The target is the reductase component of p-hydroxyphenylacetate 3-hydroxylase from Pseudomonadota. The site addressed here is a surface where a short helix lies beside β-strands, and the binder is a nanobody of 119 residues.

Target sequence: MFEPSPERFRAALGRFATGVTIVTARAADGAPVGLTANSFNSVSLEPPLVLWSLALRSRALPVFESAAHYAIHVLGVTQQALAQRFASRQADRWAGVAWTPNADGVPLLPDCAAVFECRSRSRYVEGDHVILVAEVLRCRHDGTASPLLYHGGRFYTEHPL

Starting nanobody: QVQLQESGGGLVQSGGSLRLSCAASRNGNVLGTMGWYRQAPGNQRELVASISLSRITNYVDSVKGRFTISRDIAENTVYLQMNSLNPEDTAVYYCKGDTIYNGEKYAYWGKGTQVTVSS

Folding the sequences together gives this model.
Amino acid sequence: MFEPSPERFRAALGRFATGVTIVTARAADGAPVGLTANSFNSVSLEPPLVLWSLALRSRALPVFESAAHYAIHVLGVTQQALAQRFASRQADRWAGVAWTPNADGVPLLPDCAAVFECRSRSRYVEGDHVILVAEVLRCRHDGTASPLLYHGGRFYTEHPL
Amino acid sequence: QVQLQESGGGLVQSGGSLRLSCAASRNGNVLGTMGWYRQAPGNQRELVASISLSRITNYVDSVKGRFTISRDIAENTVYLQMNSLNPEDTAVYYCKGDTIYNGEKYAYWGKGTQVTVSS
Repeated sequence: MFEPSPERFRAALGRFATGVTIVTARAADGAPVGLTANSFNSVSLEPPLVLWSLALRSRALPVFESAAHYAIHVLGVTQQALAQRFASRQADRWAGVAWTPNADGVPLLPDCAAVFECRSRSRYVEGDHVILVAEVLRCRHDGTASPLLYHGGRFYTEHPL
Repeated sequence: QVQLQESGGGLVQSGGSLRLSCAASRNGNVLGTMGWYRQAPGNQRELVASISLSRITNYVDSVKGRFTISRDIAENTVYLQMNSLNPEDTAVYYCKGDTIYNGEKYAYWGKGTQVTVSS
């Protein structure tokens, strides 16, 4: 019998390699907010929908529960340090980070493998997370960027078979 | 569509307590900020207390220290504990919840529950 203890469940989840994203928004006071997430997934092509999930205890929840717009950045291999920065508890995560606002005021990070500019569509609480569904208003990608991958608690990039 | 159902109102003597509950339907887009409003005869509906999905609370000054708002996110329910009630608290109390759908805010209201505080 293989009960999903927290340790067993996390170990099993870790066998699923993911990309790494940074999700960004603007707080009510105008400050940029961002966090690293690996829960990104596609939902629909028509309409163009994506999802990600956020822990209910996250300090970012107040921003994302009220944000009408946000952006999801798929990171390339050269951006491991950026991923670690936005996963950390560092108080000054944005010091020295280049960004520009999009048409909706959302911070965009440069040099990413892909960017999805999103309008918040709906959200669903399940267990200790909220699932956030968004419509993609604009997207772009860089076909030359090798992806930043996360597997077994470590970072990797692709190696062709 | 979100439906809100209040309960817990009634008649209570001055100095007493009541606990209001508001359950929102569980199938659909989760409510962000939920709250309680009240309306006494001849008055406009006024905010009493609100609580966000992040559990950030706000209270009107006249109830601070006497009323406490809380929520059970898993049960999609908000509560208002009302202590040290006085006749001026007599009103119909309405539950409100809001959400975002397609970038726009929507508000939903309950039908209200009567609170009567006698001397």

Residues are numbered sequentially along each chain, without an antibody numbering scheme. All structures and outcomes are computed predictions, and none has been confirmed by experiment.

On the target, the helix presents L61, P62, E65 and S66, the strands present R119 to V125 and V130, and loops add L56, A67 and A68. In the starting model, the nanobody's CDR2 meets the helix through L53, S54 and I56. CDR1 reaches the strand through N29 and V30, while CDR3 spans helix and strand with I100 to G103.

## Trial 1: L53Y

The CDR2 mutation L53Y makes predicted binding much weaker. The original leucine rests against target L61 and E65, and its backbone hydrogen-bonds to E65. The tyrosine variant cannot be placed reliably on the target, perhaps because its rigid ring needs more room than the position offers.

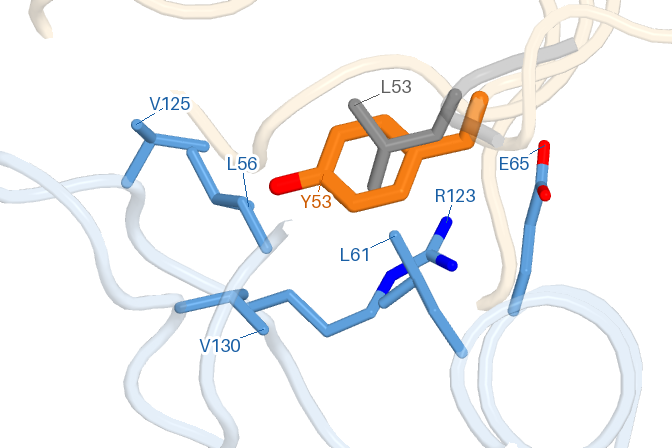
L53Y, with the old side chain in gray, the new one in orange, and target residues including L61, E65 and V125 in blue. Dashes in these pictures mark polar contacts in a single prediction; the description keeps to bonds found in a majority of the models.

## Trial 2: S52N and I100V

Together, S52N and I100V score below the starting design. N52 gains a hydrogen bond to target E65, and V100 keeps target S66 while adding contact with A68 and a backbone hydrogen bond to R123. However, binder S54 loses its hydrogen bonds to E65, and I56 leaves target P62. These losses may outweigh the gains, although neither mutation can be blamed individually.

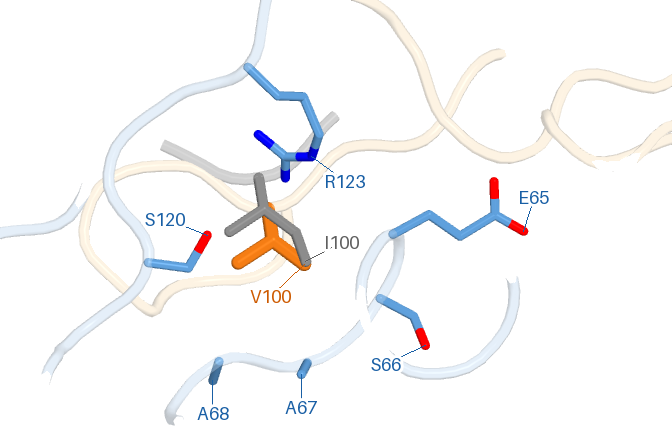
I100V, shown with target S66, A68 and R123.

## Trial 3: S52W

S52W leaves predicted binding about the same, so the starting design is retained. Where serine only grazes target E65, tryptophan lies against both E65 and S66. Despite further gains elsewhere, binder N29 and V30 lose their hydrogen bonds to the backbone of target R123, which suggests that contact at the helix is traded for contact at the strand.

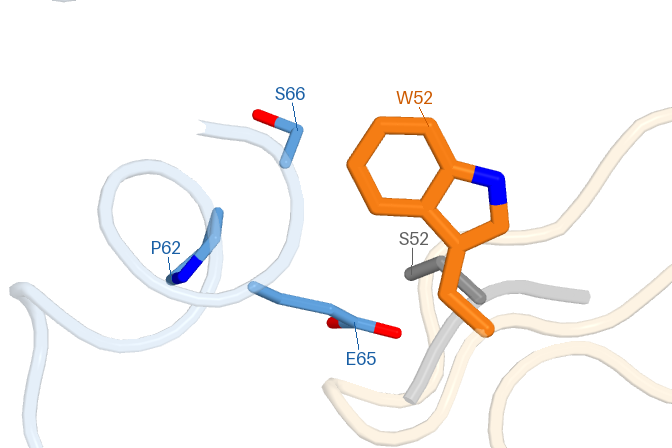
S52W beside target P62, E65 and S66.

## Trial 4: L53R

With L53R, the modelled interface deteriorates sharply. No dependable binding geometry emerges, so the arginine's contacts are unknown. A long, charged side chain is plausibly a poor substitute for leucine next to the nonpolar target L61, even with the acidic E65 nearby.

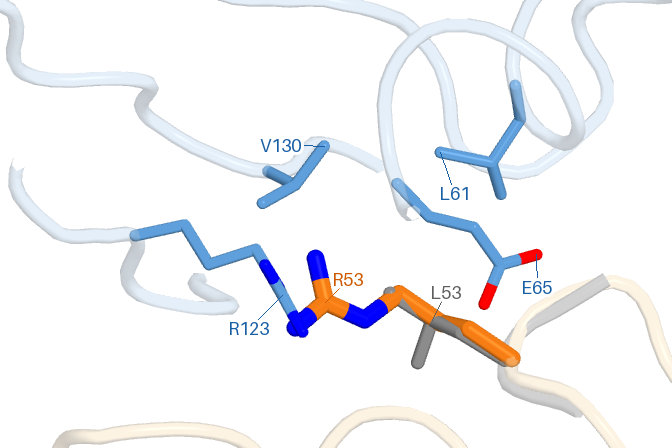
L53R laid onto the earlier design's pose, with target L61, E65, R123 and V130.

## Trial 5: G32I

G32I, in CDR1, makes predicted binding much stronger and gives the best design so far. Glycine scarcely reaches target E65 and R123, whereas isoleucine sits against both. New hydrogen bonds link binder N29 and the I100 backbone to R123, and binder S52 to E65, although L53 loses contact with target L61. The branched side chain probably fills a gap between the aliphatic portions of these charged residues and steadies the polar contacts around them.

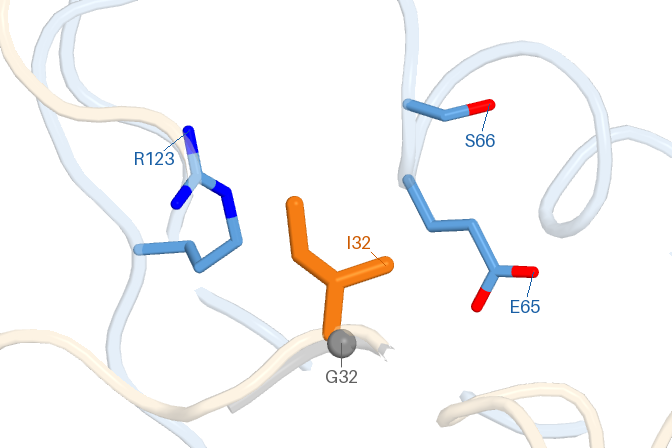
G32I with target E65, S66 and R123.

## Trial 6: I100L

Adding I100L to the G32I design improves the modelled interface, and the mutation is carried forward. Both isomers touch target S66 and hydrogen-bond to R123 through the binder backbone. The contacts therefore do not explain the gain, though moving the branch away from the backbone may ease the fit.

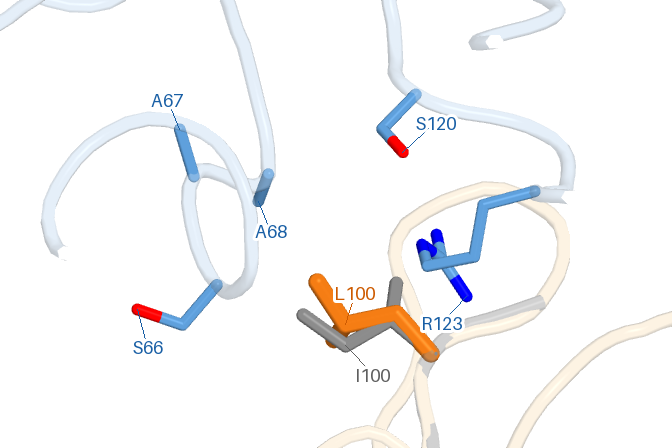
I100L near target S66, A68 and R123.

## Trial 7: S54D

S54D scores far below the best design so far, which carries G32I and I100L. Serine nestles against target L61 and P62 and hydrogen-bonds to E65 through both backbone and side chain. The aspartate variant has no reliable placement. A likely reason is that a hydrogen-bond donor gives way to a negative charge directly beside the glutamate.

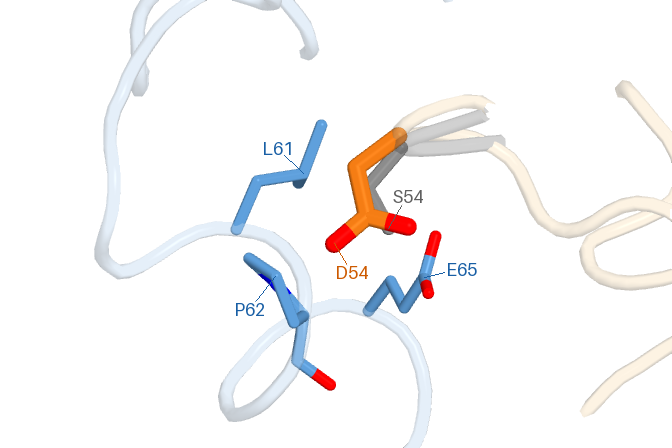
S54D superimposed on the earlier design's pose, beside target L61, P62 and E65.

## Trial 8: V30L and I56T

Predicted binding is weaker when V30L and I56T are combined, and neither is kept. L30 preserves valine's backbone pairing with target R123 and its contact with R123 and V125. The smaller, more polar T56 no longer holds against target P62. That loss is a plausible cause, but the trial does not separate the two mutations.

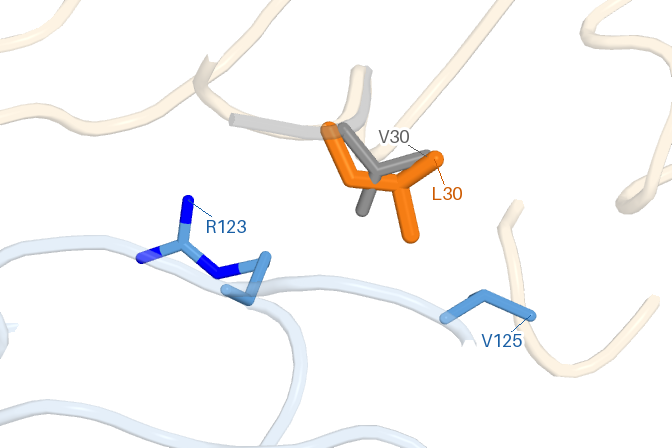
V30L alongside target R123 and V125.

## Trial 9: S54M

The modelled interface deteriorates greatly with S54M. Methionine still touches target P62 but gives up L61 and the hydrogen bonds to E65. Binder S52 and L53 also lose their bonds to E65, and I56 separates from P62. A longer side chain with no hydroxyl appears to unsettle CDR2 as a whole, and a new backbone bond between binder N102 and target S120 does not compensate.

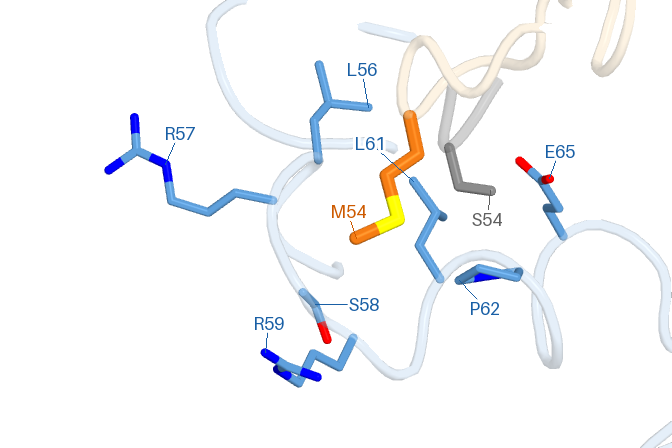
S54M among target residues including L61, P62 and E65.

## Trial 10: L53F

L53F gives much weaker predicted binding. In the best design so far, leucine contacts target L56 and V125 and makes a backbone hydrogen bond to E65. Phenylalanine reaches L61, E65 and V130 as well, but the hydrogen bond disappears. Accommodating the ring may displace the backbone, at a cost that wider hydrophobic contact does not repay.

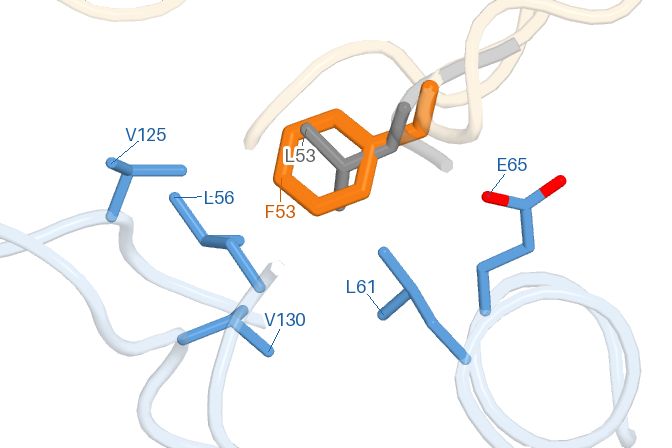
L53F with target L56, L61, E65, V125 and V130.

## Trial 11: V30L and Y101H

The combination of V30L and Y101H scores below the best design so far. L30 again reproduces valine's contacts. In CDR3, tyrosine lies along target R121 and S122, which the smaller histidine only brushes. Reduced coverage of the strand could explain the result, although V30L occurs in this pairing and in trial 8 and may carry a cost of its own.

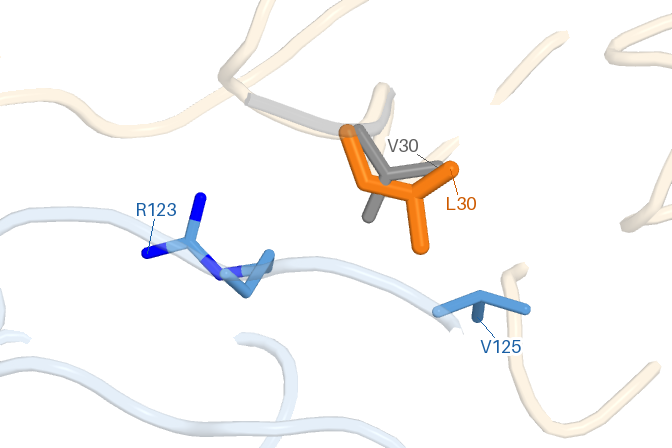
The V30L mutation of this pair, with target R123 and V125.

## Trial 12: G28R and L53G

Under G28R and L53G, the modelled interface deteriorates severely. R28 gains contact with target Y124 and a salt bridge to E126. G53, however, loses target L56 and V125 and the backbone bond to E65. Binder I32 and T99 also release R123, and S52 loses its bond to E65. Removing the leucine probably costs more than a peripheral salt bridge returns, though neither mutation is tested alone.

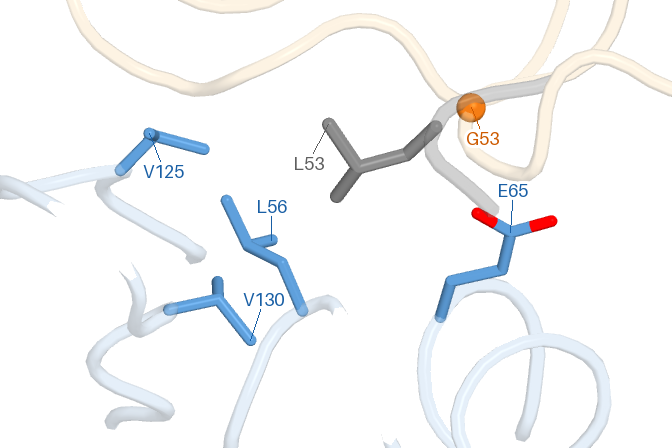
L53G, drawn with target L56, E65, V125 and V130.

## Trial 13: S52K and T99Q

S52K with T99Q makes predicted binding stronger, and both join the best design so far. K52 lies against target E65 in place of serine's hydrogen bond, while Q99 gives up threonine's bond to target R123 and has no stable contact. Binder L100 now rests on R123, whereas I32 loses E65 and Y101 loses S122. Lysine near glutamate may be electrostatically favorable, but the contacts neither clearly explain the gain nor assign it to one mutation.

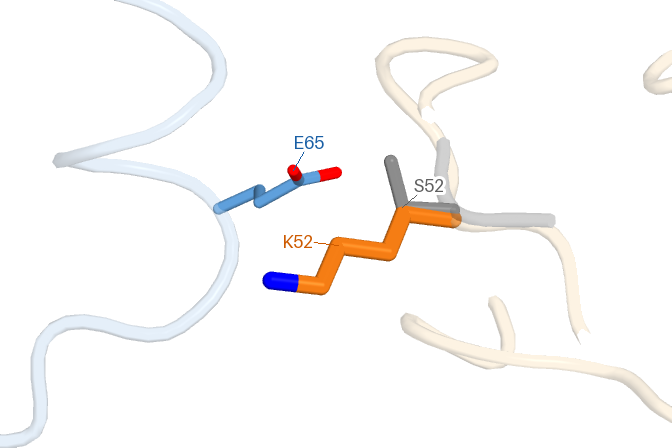
S52K next to target E65.

## Trial 14: N29L

N29L scores far below this updated design. Asparagine touches target S122 and hydrogen-bonds to both the backbone and side chain of R123. Leucine has no polar group to do so and makes no lasting contact. Binder V30 also loses its backbone pairing with R123, and L53 leaves target V125, suggesting that the amide helps align the nanobody on the strand.

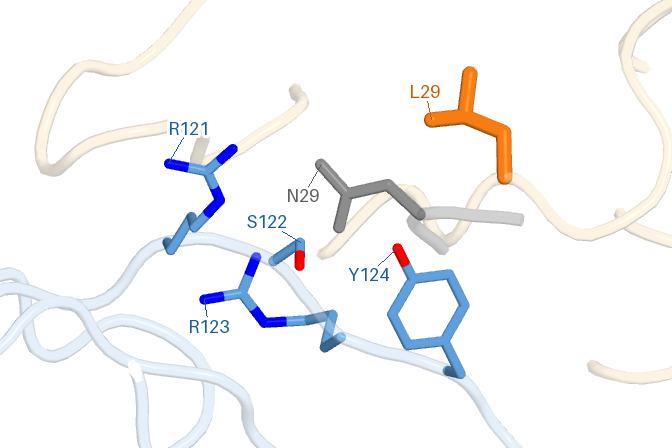
N29L beside target R121, S122, R123 and Y124.

## Trial 15: S54K

Predicted binding is much weaker with S54K, and the complex cannot be modelled with confidence. Lysine could in principle pair with target E65. Its length, however, probably does not suit the space where serine meets L61 and P62 and bonds to E65 at close range.

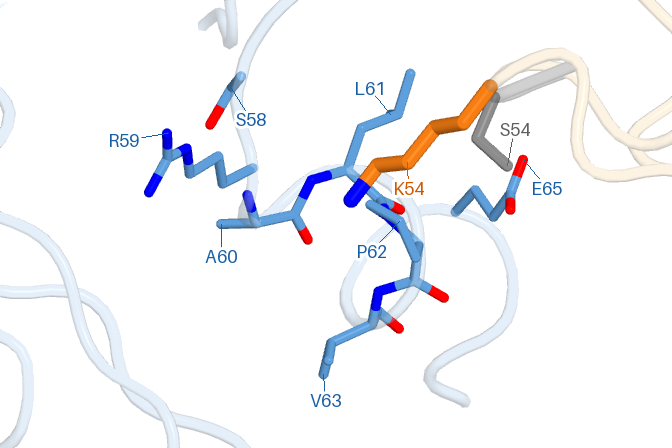
S54K placed on the earlier design's pose, with target residues including L61, P62 and E65.

## Trial 16: G103D

G103D causes a large deterioration of the modelled interface, leaving no trustworthy arrangement of the two proteins. The glycine backbone pairs with that of target S120. This close approach may require the absence of a side chain, or a backbone conformation that glycine adopts more readily than aspartate.

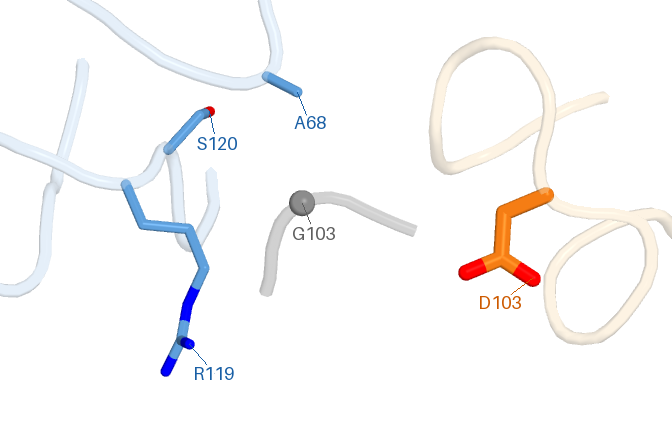
G103D overlaid on the earlier design's pose, near target A68, R119 and S120.

## Trial 17: V30I

V30I scores about level with the best design so far and is not adopted. Isoleucine keeps the backbone bond to target R123 and the contact with R123 and V125. Both side chains are β-branched and suit an extended backbone, and the extra carbon appears to add little.

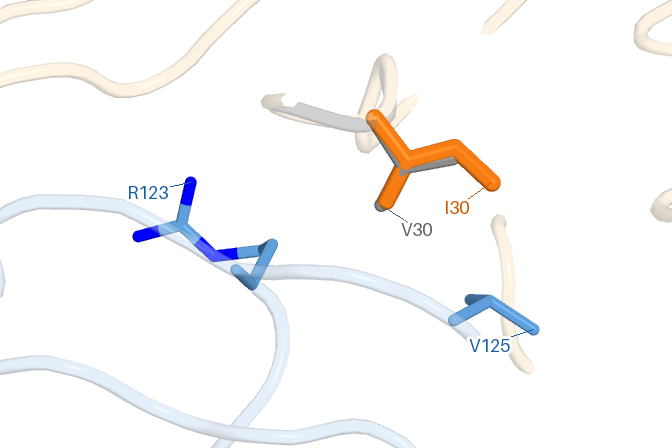
V30I with target R123 and V125.

## Trial 18: S54H

S54H weakens predicted binding and is not kept. Histidine retains contact with target L61 and P62 and the hydrogen bonds to E65, which may be why it costs less than the other replacements of S54. Although some contacts are gained, binder N29 loses a hydrogen bond to target R123, I32 leaves R123, and K52 leaves E65. The ring seems to fit only at the expense of its surroundings.

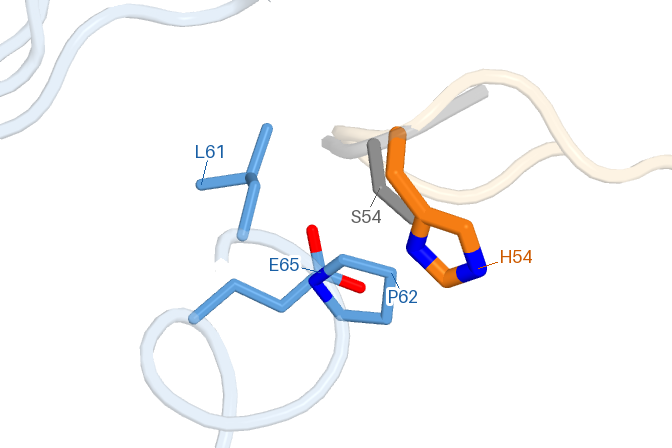
S54H beside target L61, P62 and E65.

## The resulting design and its interface

The best design overall comes from trial 13 and carries G32I, S52K, T99Q and I100L. Its predicted binding is much stronger than that of the starting nanobody, and its interface is modelled with confidence.

Final sequence: QVQLQESGGGLVQSGGSLRLSCAASRNGNVLITMGWYRQAPGNQRELVASIKLSRITNYVDSVKGRFTISRDIAENTVYLQMNSLNPEDTAVYYCKGDQLYNGEKYAYWGKGTQVTVSS

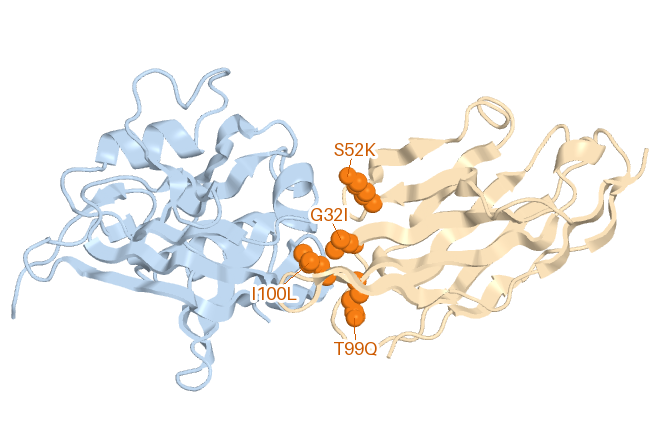
The whole final complex, with the target in pale blue, the binder in pale orange, and side chains that differ from the start as orange spheres.

The predictions favor a binder that engages target E65 on the helix and R123 on the strand together. Between them, binder position 32 does much better with isoleucine than with glycine, and position 100 prefers leucine to isoleucine. At the helix, position 54 calls for a small hydrogen-bond donor, serine, and position 53 for a medium aliphatic side chain, leucine, that reaches target L56 and V125 while its backbone bonds to E65. Binder I56 and framework I73 add nonpolar contact with target P62 and V125, respectively. K52 and Q99 are supported only as a pair.

Along the strand, the models favor the amide of binder N29, valine or isoleucine at position 30, and glycine at 103, with the backbones of positions 30, 102 and 103 bonded to the target's. Tyrosine at 101 is reasonable to keep, though it is never varied alone. The changes to avoid are aromatic residues, arginine and probably glycine at 53, larger or charged residues at 54, loss of the polar group at 29, and aspartate at 103. On this surface, added contact tends not to strengthen predicted binding when it displaces the hydrogen bonds that N29, V30, L53 and S54 make to the target.